The target is the nitrous oxide reduction protein from Bacillales, possibly a single domain of it, and the binder is a 72-residue minibinder.

Target sequence: MKQLHVAFIAACAIFLGACSNDTYEPREIQAETDICAICNMSITHVDYAAQSVLKNGDTIVFDDMGCLMAYREEHGDENIGASYIRDFESNAWLNIQDASYVYDSEHWTPMNYGVLAFANEEAAQAFIDETSGELLAYTDLTTFNWGVHEH

Starting binder sequence, the first current lead: QAKPSARARRRMQRIIERIVEARELLEGITLTPMERRRYGKLLYELALERGLPRAFQEAWQEFRRIFPAAAQ

Predicted starting complex, target first:
Amino acid sequence: MKQLHVAFIAACAIFLGACSNDTYEPREIQAETDICAICNMSITHVDYAAQSVLKNGDTIVFDDMGCLMAYREEHGDENIGASYIRDFESNAWLNIQDASYVYDSEHWTPMNYGVLAFANEEAAQAFIDETSGELLAYTDLTTFNWGVHEH
Amino acid sequence: QAKPSARARRRMQRIIERIVEARELLEGITLTPMERRRYGKLLYELALERGLPRAFQEAWQEFRRIFPAAAQ
């Protein structure tokens, strides 16, 4: 009977360990309550917003993709578990590394960075074909000048 | 309420950028890129709420209140 209790306890520990949450889930952004961590202004256009879920579980939020990228340029990503941007079409949260991007200085965004995110390249290209802009991958964005120290 | 069209937002943004430039000339200053974006966002939001003439009159004082280091 001791072997059965030990096996049950060990199984529960394995199950609890397997259920431990190492994922970094995005949260709802609350219009006019949440404050962008880089511009220090209320987020008023939540359909353009971005967020970073830190390794400690805290969330920081941003007005648009450019604010998120400016933050990463200034602070690095050592303490960031995952980052998300709204899909411009579906409004779903996209992991920033998996999204496709369209840049144009003429695309309105809340902080005027002009970067929109899409679930895949086909969606981004279709948007470009109807409007304008340059198709970019996330790695292209990491080489942009986000204007934190621009003069 | 219906959102402004993409063209309407782009037109408003270009107007905002001209206002920011005019403010820099009027005050004899050069805003940093982030200060221009903050002031521009405030202008845009006030213009949607209260119209461009009121936003031009009020947004600069409000910007300096929120970000006093930006104004000097």

Every structure and every verdict on binding below was computed from a modelled interface; none was measured.

## Trial 1: L31F/R37Y

Applied to this binder, L31F/R37Y was predicted to be strongly detrimental to binding the target, so the starting design remained the current lead. Leu31 lies in a loop and touched nothing on the target, either before or after becoming Phe. Arg37, in helix 2, had hydrogen-bonded to the backbone of the target's Met111 and Asn112 and packed against Tyr113. Tyr37 instead met the target's Phe88, His107, Trp108 and Phe127, in a pose that had shifted. The likely reason is that tyrosine could not replace arginine's charged, strongly hydrogen-bonding side chain, though the two mutations were not separated.

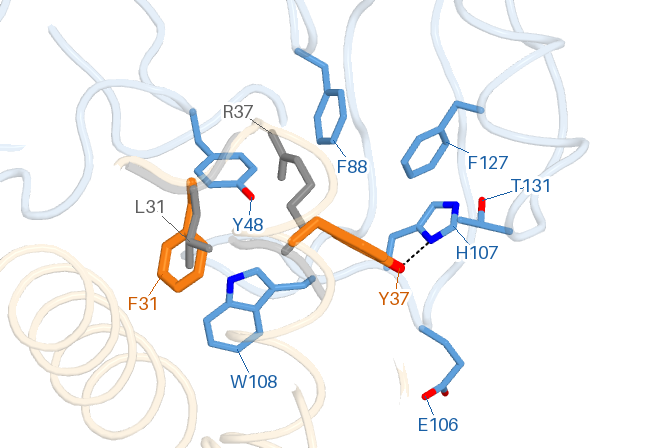
R37Y and L31F in close-up, with the old side chains gray, the new ones orange and target residues including Phe88, His107, Trp108 and Phe127 blue; the old binder is laid onto the new pose. Each close-up shows one of several predicted models, with close polar atoms joined by dashes; the description keeps to bonds found in a majority of the models.

## Trial 2: R14K/K41L

R14K/K41L is worth a look, because it was predicted to impair binding to the target badly; the starting design stayed in the lead. In helix 1, Lys14 kept the salt bridge that Arg14 had made with the target's Glu106. In helix 2, Lys41 had paired with the target's Asp63, hydrogen-bonded to the backbone of Ser42 and packed on Met41 and Met111. Leu41 held on to the two methionines and added Pro110, but lost both polar contacts. The drop probably reflects the missing positive charge opposite Asp63, since greasy contact alone did not make up for it.

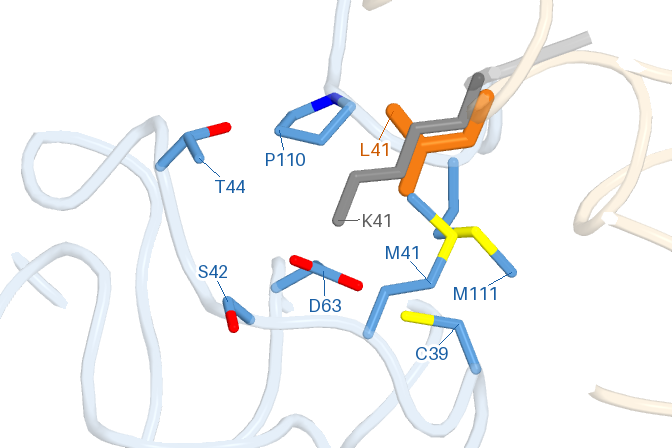
K41L in close-up, with the target's Met41, Ser42, Asp63, Pro110 and Met111 among the residues drawn.

## Trial 3: A6F/Q13K

A6F/Q13K rendered the binder more potent at binding the target, by prediction, and it became the current lead. Both positions are in helix 1. Ala6 had no steady contact with the target, whereas Phe6 packed against its Phe88, His107, Phe127 and Thr131. Gln13 had rested on the target's Trp108 and Asn112; Lys13 kept Trp108, reached Glu106 and His107, and hydrogen-bonded to the backbone of Ser105. A plausible reading is that an aromatic side chain suited the aromatic patch near position 6 while lysine's charge suited Glu106. The two contributions cannot be told apart.

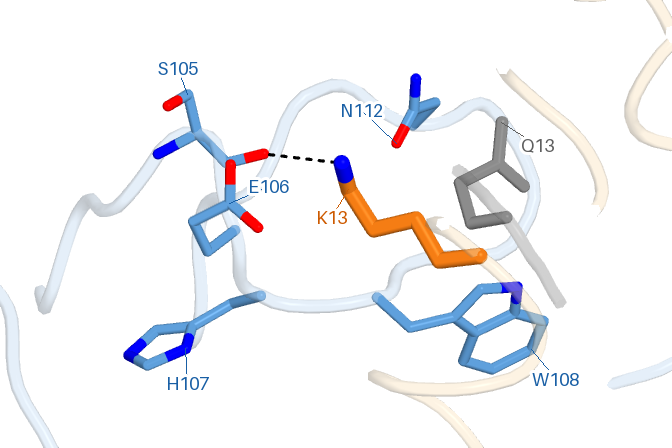
Q13K in close-up, with the target's Ser105, Glu106, His107, Trp108 and Asn112 drawn.

## Trial 4: R10K/Y44W

The way I see it, R10K/Y44W was a loss for predicted binding, a plain one, and the current lead was kept. Lys10, in helix 1, packed on the target's Glu106 just as Arg10 had. Tyr44, in helix 2, had touched the target's His45 and Trp108; Trp44 kept only Trp108. Elsewhere, the binder's Arg38 gained a hydrogen bond to the backbone of Ile38. The bulkier tryptophan may have fitted less well beside His45, but the contacts only partly account for the result.

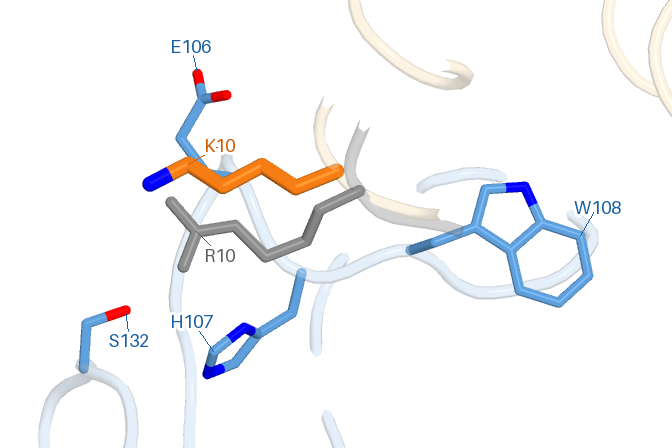
R10K in close-up, with the target's Glu106, His107, Trp108 and Ser132 drawn.

## Trial 5: E17S/M34F/R37W

Scoring of E17S/M34F/R37W against the target placed it far below the current lead, which therefore stood; this too is a prediction. In the lead, Glu17 of helix 1 hydrogen-bonded to the target's Asn112. In helix 2, Met34 packed on Cys39, while Arg37 held the backbone of Met111 and Asn112 and packed on Met111 and Tyr113. The variant could not be placed reliably on the target, so its new contacts cannot be read. Replacing charged Arg37 with tryptophan is a reasonable suspect, but any of the three mutations could have contributed.

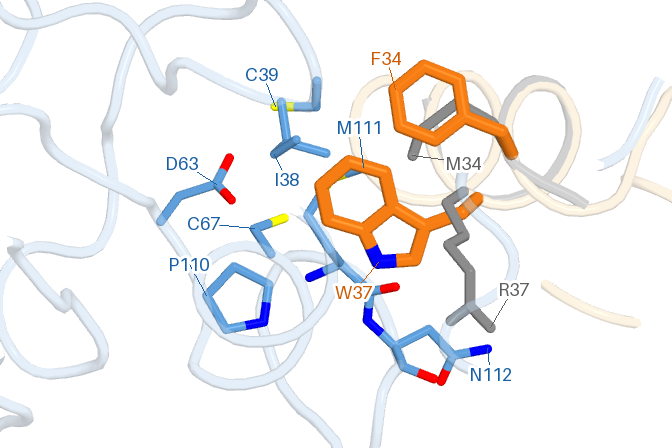
R37W and M34F in close-up, with the variant laid onto the earlier design's pose and the target's Cys39, Met111 and Asn112 among the residues drawn.

## Trial 6: R10I/K41R

According to the structural model, R10I/K41R increased binding to the target, and the double mutant became the current lead. In helix 1, Arg10 had packed on the target's Glu106; Ile10 packed on His107 instead. In helix 2, Arg41 preserved everything Lys41 had done, including the salt bridge with Asp63 and the hydrogen bond to the backbone of Ser42, and added a hydrogen bond to Thr44. The binder's Glu45 also gained one to His45. Arginine keeps the positive charge while offering more hydrogen-bonding capacity, which may have helped, though Ile10 could equally have supplied the gain.

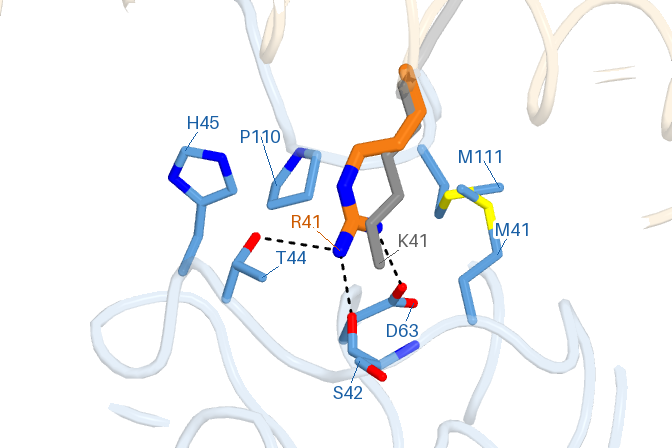
K41R in close-up, with the target's Met41, Ser42, Thr44, Asp63 and Met111 among the residues drawn.

## Trial 7: P33R/R37I

Applied to this binder, P33R/R37I was predicted to be strongly detrimental to binding the target, and the current lead was retained. Both residues are in helix 2. Pro33 had packed on the target's Glu150, while Arg33 lay against Val148. Ile37 kept some contact with Met111 but lost Tyr113 and both hydrogen bonds to the backbone of Met111 and Asn112. Ile10 also let go of His107, and Met34 of Cys39. An uncharged, apolar isoleucine cannot replace arginine's hydrogen bonds, which probably explains much of the fall.

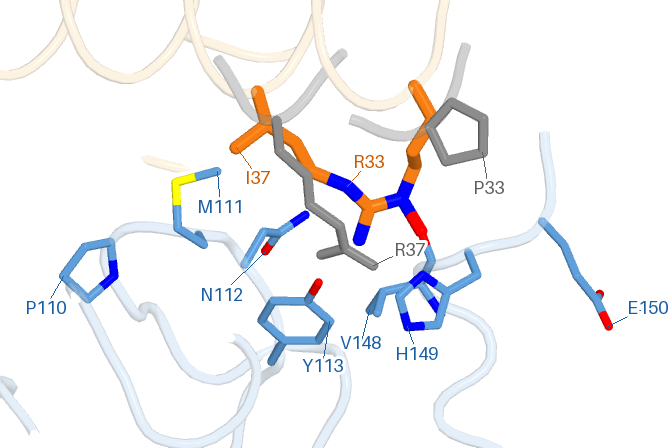
R37I and P33R in close-up, with the target's Met111, Asn112, Tyr113, Val148 and Glu150 among the residues drawn.

## Trial 8: I10A/P33E

I10A/P33E is worth a look, because it was predicted not to move binding to the target appreciably; the current lead stayed in place. Ile10, in helix 1, had packed on the target's His107, and the smaller Ala10 only grazed Glu106 and Trp108. Pro33, in helix 2, had rested on Glu150, and Glu33 had no steady contact there. Meanwhile the binder's Phe6 picked up Leu116. Either these two original contacts contributed little, or their loss was offset elsewhere; the pair does not say which.

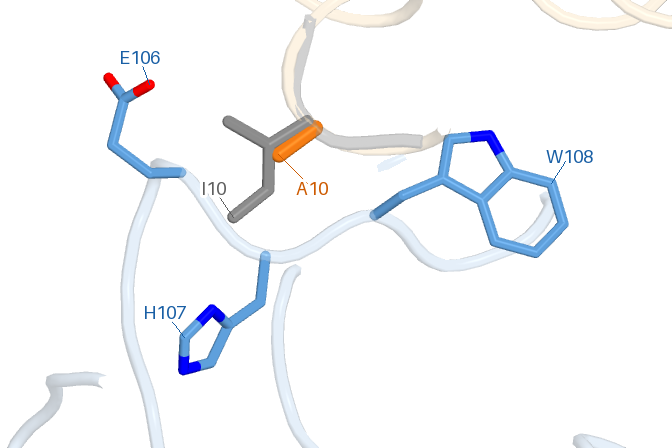
I10A in close-up, with the target's Glu106, His107 and Trp108 drawn.

## Trial 9: F6L/I10F

F6L/I10F rendered the binder less potent at binding the target, by a plain margin in the prediction, so the current lead did not change. In helix 1, Phe6 had packed on the target's Phe88, His107, Phe127 and Thr131; Leu6 kept only the two phenylalanines. Phe10 touched His107, as Ile10 had. The smaller, non-aromatic leucine probably filled the patch around position 6 less completely, although the larger side chain at position 10 may also have counted against the design.

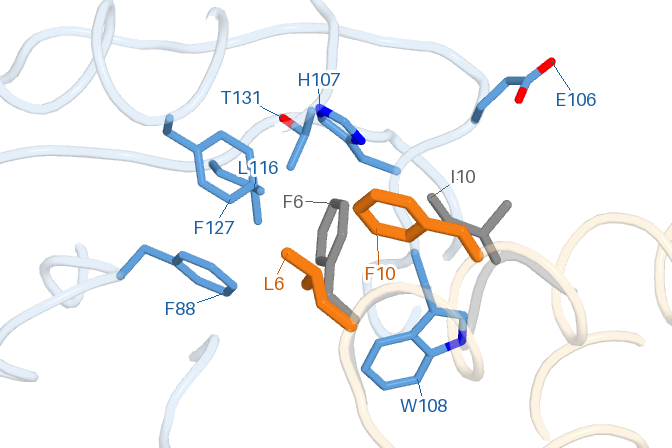
F6L and I10F in close-up, with the target's Phe88, His107, Phe127 and Thr131 among the residues drawn.

## Trial 10: R9Q/K13N

The way I see it, R9Q/K13N was a heavy loss for predicted binding, and the current lead remained. Both residues are in helix 1. Gln9 kept Arg9's hydrogen bond to the target's Tyr48 and its contact with Trp108, but no longer packed on Tyr48. Lys13 had hydrogen-bonded to Asn112 and to the backbone of Ser105 while packing on Glu106, His107, Trp108 and Asn112. Asn13 kept the bond to Asn112 and the Trp108 contact, and shifted its backbone partner to Glu106. Removing two positive charges near acidic Glu106 is a likely cause, with the shares unresolved.

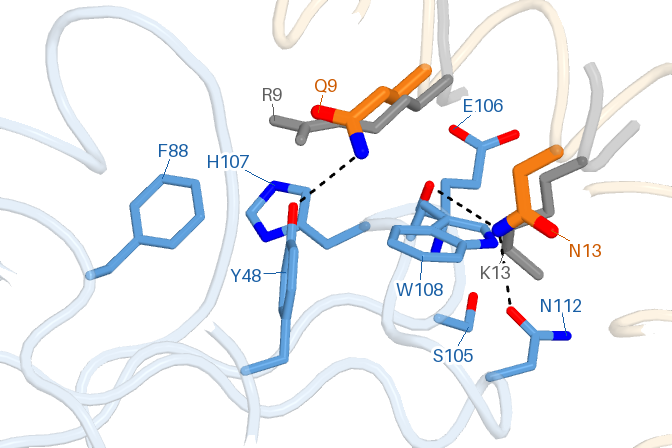
K13N and R9Q in close-up, with the target's Tyr48, Ser105, Glu106, Trp108 and Asn112 among the residues drawn.

## Trial 11: R41K/E45D/I66R

Scoring of R41K/E45D/I66R against the target placed it about level with the current lead, in prediction, and the lead was not replaced. In helix 2, Lys41 retained Arg41's salt bridge with Asp63 and its hydrogen bonds to Thr44 and the backbone of Ser42. Asp45 kept Glu45's hydrogen bonds to the target's Thr44 and His45. In helix 3, Ile66 had been idle, and Arg66 merely brushed Met41. The two helix 2 mutations preserved charge, which fits the small effect.

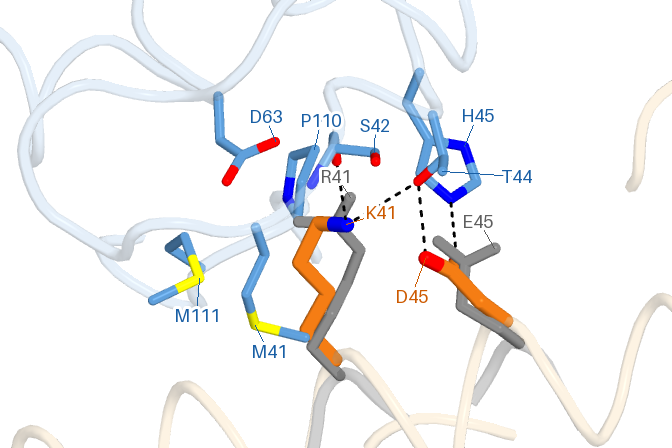
R41K and E45D in close-up, with the target's Ser42, Thr44, His45 and Asp63 among the residues drawn.

## Trial 12: K3L/R37Y

According to the structural model, K3L/R37Y decreased binding to the target sharply, leaving the current lead untouched. Lys3, in a loop, had formed a salt bridge with the target's Asp47, which uncharged leucine cannot do. Arg37, in helix 2, had again held the backbone of Met111 and Asn112 and packed on Tyr113. No trustworthy placement emerged for the variant, so its contacts offer no guide. Losing two positive charges probably hurt, but the trial does not divide the blame.

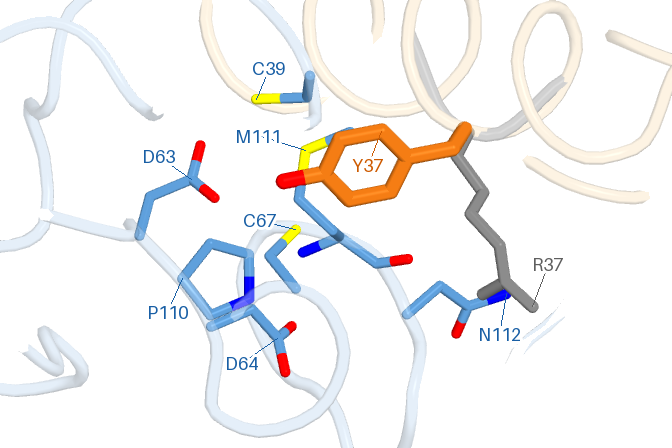
R37Y in close-up, with the variant laid onto the earlier design's pose and the target's Asp63, Met111 and Asn112 among the residues drawn.

## Trial 13: F6Q/R37M

Applied to this binder, F6Q/R37M was predicted to be strongly detrimental to binding the target, and the current lead held. In helix 1, Gln6 kept Phe88 but gave up the target's His107, Phe127 and Thr131, turning to Tyr48 and Trp108 with hydrogen bonds to Tyr48 and the backbone of Trp108. In helix 2, Met37 still packed on Met111 and Tyr113, without Arg37's hydrogen bonds to the backbone of Met111 and Asn112. Polar glutamine probably suited the aromatic patch poorly, and methionine could not supply the lost polar contacts; both may have mattered.

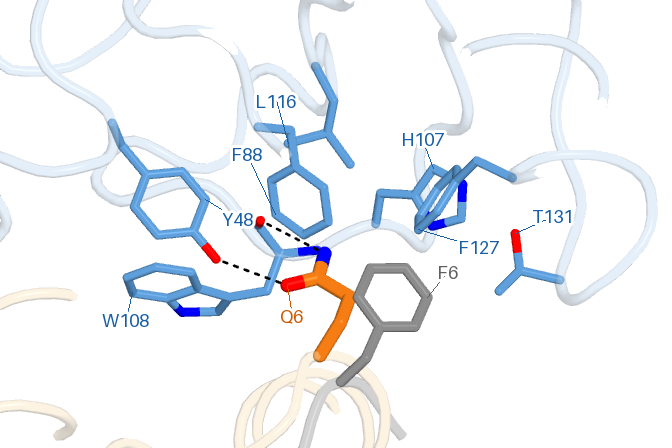
F6Q in close-up, with the target's Tyr48, Phe88, His107, Trp108 and Phe127 among the residues drawn.

## Trial 14: E17T/E45Q

E17T/E45Q is worth a look, because it was predicted to impair binding to the target severely; the current lead was kept. Glu17, in helix 1, had by now only a faint contact with the target's Asn112, and Thr17 had none. In helix 2, Glu45's hydrogen bonds to Thr44 and His45 disappeared, and Gln45 simply packed on Thr44. Ile10 and Lys13 also lost His107. Glutamine is close to glutamate in size but lacks its negative charge, a likely part of the problem, although E17T was not tested alone.

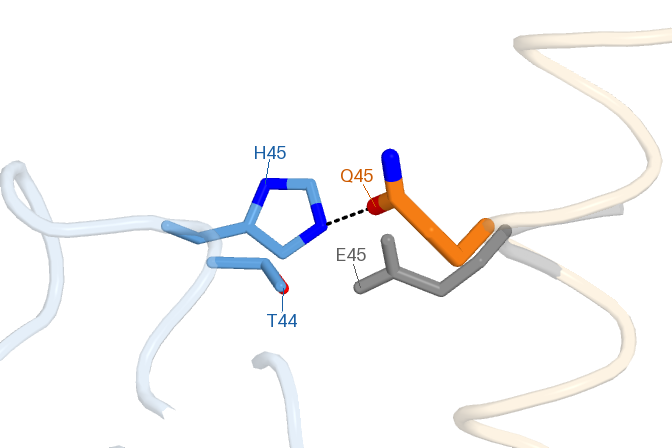
E45Q in close-up, with the target's Thr44 and His45 drawn.

## Trial 15: F6L/R41L

F6L/R41L rendered the binder far less potent at binding the target, in prediction, so the current lead stayed. Phe6, in helix 1, had covered the target's Phe88, His107, Phe127 and Thr131. Arg41, in helix 2, had paired with Asp63 and hydrogen-bonded to Thr44 and the backbone of Ser42. The model gave no dependable pose for the variant, which rules out a contact-by-contact account. Leucine's lack of charge opposite Asp63 is the likelier main fault, but F6L may have added to it.

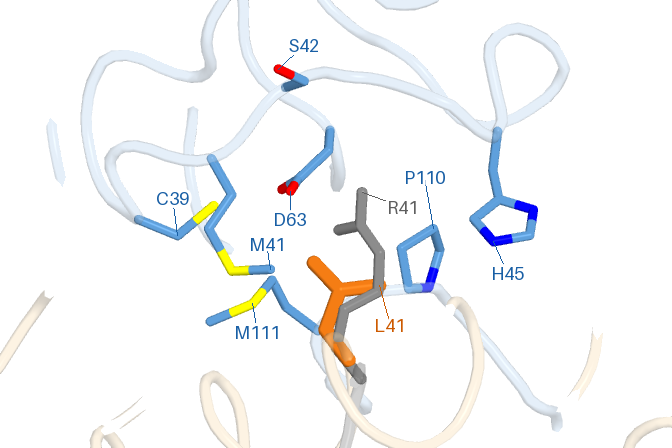
R41L in close-up, with the target's Met41, Ser42, Asp63 and Met111 among the residues drawn.

## Trial 16: R41T/Y44F

The way I see it, R41T/Y44F was a large loss for predicted binding, and the current lead carried on. Both positions are in helix 2. Thr41 still packed on the target's Met41 and hydrogen-bonded to the backbone of Pro110, but the salt bridge with Asp63 and the bonds to Thr44 and the backbone of Ser42 were gone. Phe44 kept Trp108 and gained His45, while Arg9 lost its hydrogen bond to Tyr48. Threonine is short and uncharged, so the loss at position 41 is the more probable cause.

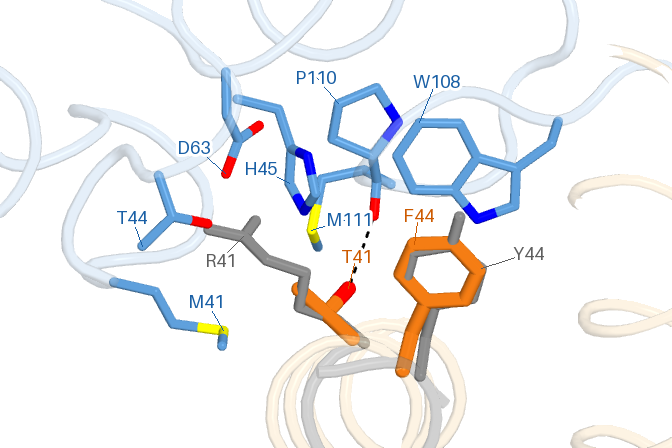
R41T and Y44F in close-up, with the target's Met41, His45, Asp63, Trp108 and Pro110 among the residues drawn.

## Trial 17: L42I/Y44F/E45D

Scoring of L42I/Y44F/E45D against the target placed it above the current lead, in prediction, and the triple mutant took over that role. All three residues are in helix 2. Ile42 packed on the target's Met41, as Leu42 had. Phe44 kept Trp108 and added His45, and Asp45 preserved the hydrogen bonds to Thr44 and His45. Arg41 gained Pro110 but lost its bond to Thr44, and Arg9 lost Tyr48. The extra aromatic contact at His45 may have helped; the contacts do not show which mutation mattered most.

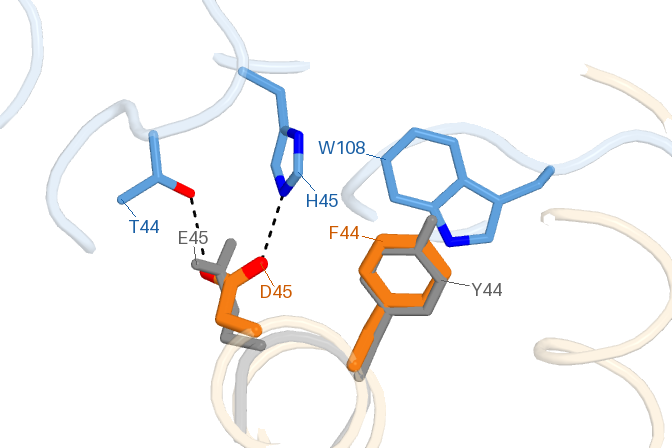
E45D and Y44F in close-up, with the target's Thr44, His45 and Trp108 drawn.

## Trial 18: R9K/R36F

According to the structural model, R9K/R36F decreased binding to the target by a wide margin, and the current lead was retained. In helix 1, Lys9 packed on the target's Trp108 just as Arg9 had. In helix 2, position 36 had no steady target contact with either side chain. Other contacts faded: Ile10 with His107, Phe44 with His45 and Phe67 with Met41. These losses suggest a less settled interface, but neither mutated residue's own contacts explain so large a fall.

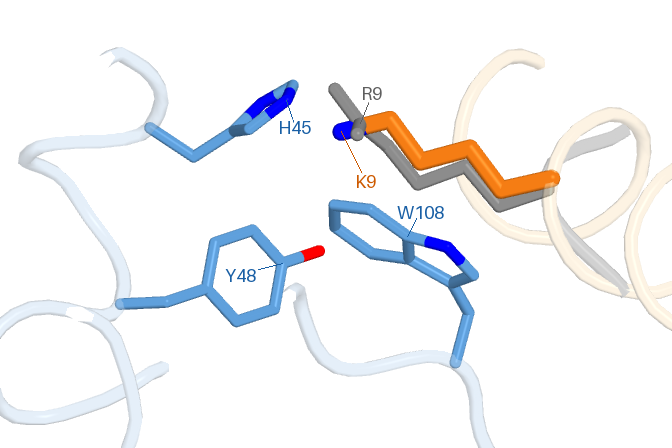
R9K in close-up, with the target's His45, Tyr48 and Trp108 drawn.

## Trial 19: R11E/A59G

Applied to this binder, R11E/A59G was predicted to be roughly neutral for binding the target, and the current lead was not replaced. Arg11 is in helix 1 and Ala59 in helix 3. Neither touched the target, and neither did Glu11 or Gly59. Even reversing a charge at position 11 made little difference, presumably because the side chain lies away from the target.

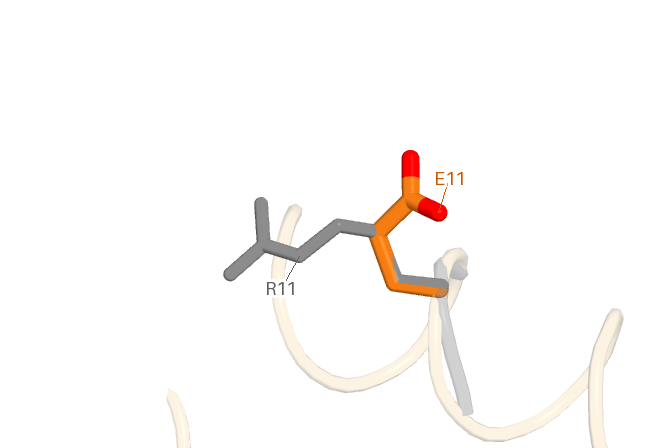
R11E in close-up, with no target residue close enough to be drawn.

## The overall best design

The best design was the triple mutant from trial 17, which also carries A6F/Q13K and R10I/K41R. It was predicted to bind far better than the starting design, with a confidently modelled interface.

Final binder sequence: QAKPSFRARIRMKRIIERIVEARELLEGITLTPMERRRYGRILFDLALERGLPRAFQEAWQEFRRIFPAAAQ

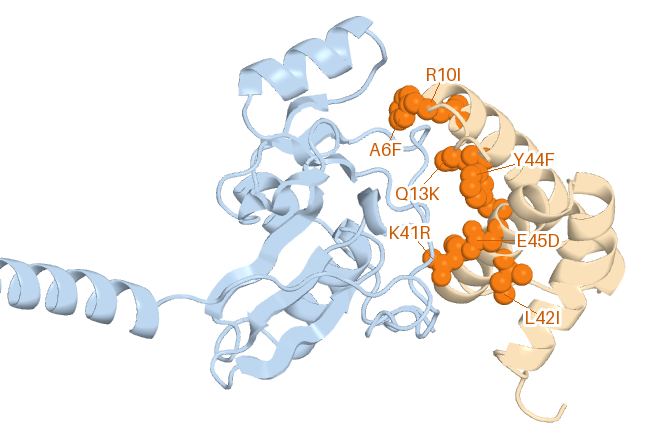
The whole final complex, with the target pale blue, the binder pale orange and the side chains that differ from the start shown as orange spheres.

## What this target wants from a binder

The predictions favor arginine at position 37, where it holds the backbone of the target's Met111 and Asn112. Tyrosine, tryptophan, isoleucine and methionine all appeared in heavily losing variants, though always alongside other mutations. Position 41 favors a long, positively charged side chain facing Asp63: arginine and lysine were both tolerated, while leucine and threonine accompanied large losses.

Position 6 favors phenylalanine against the patch formed by Phe88, His107 and Phe127; leucine and glutamine came with losses. Position 45 favors an acid that can hydrogen-bond to Thr44 and His45. Aspartate served as well as glutamate, and glutamine appeared in a poor variant. At position 44, phenylalanine looks suitable beside His45 and Trp108, while tryptophan is doubtful.

In helix 1, arginine at position 9 and lysine at position 13 are the safer choices, though their separate roles were never isolated. Position 10 accepts a modest apolar residue, and isoleucine need not be exact, since alanine cost little. Lys3, facing Asp47, is worth keeping, with the same caution.

The main thing to avoid is trading a charged residue that contacts the target for an uncharged one. Positions away from the target, such as 11 and 59, appear freer, but the unexplained fall with R9K/R36F is a reminder that lack of contact does not guarantee a harmless change.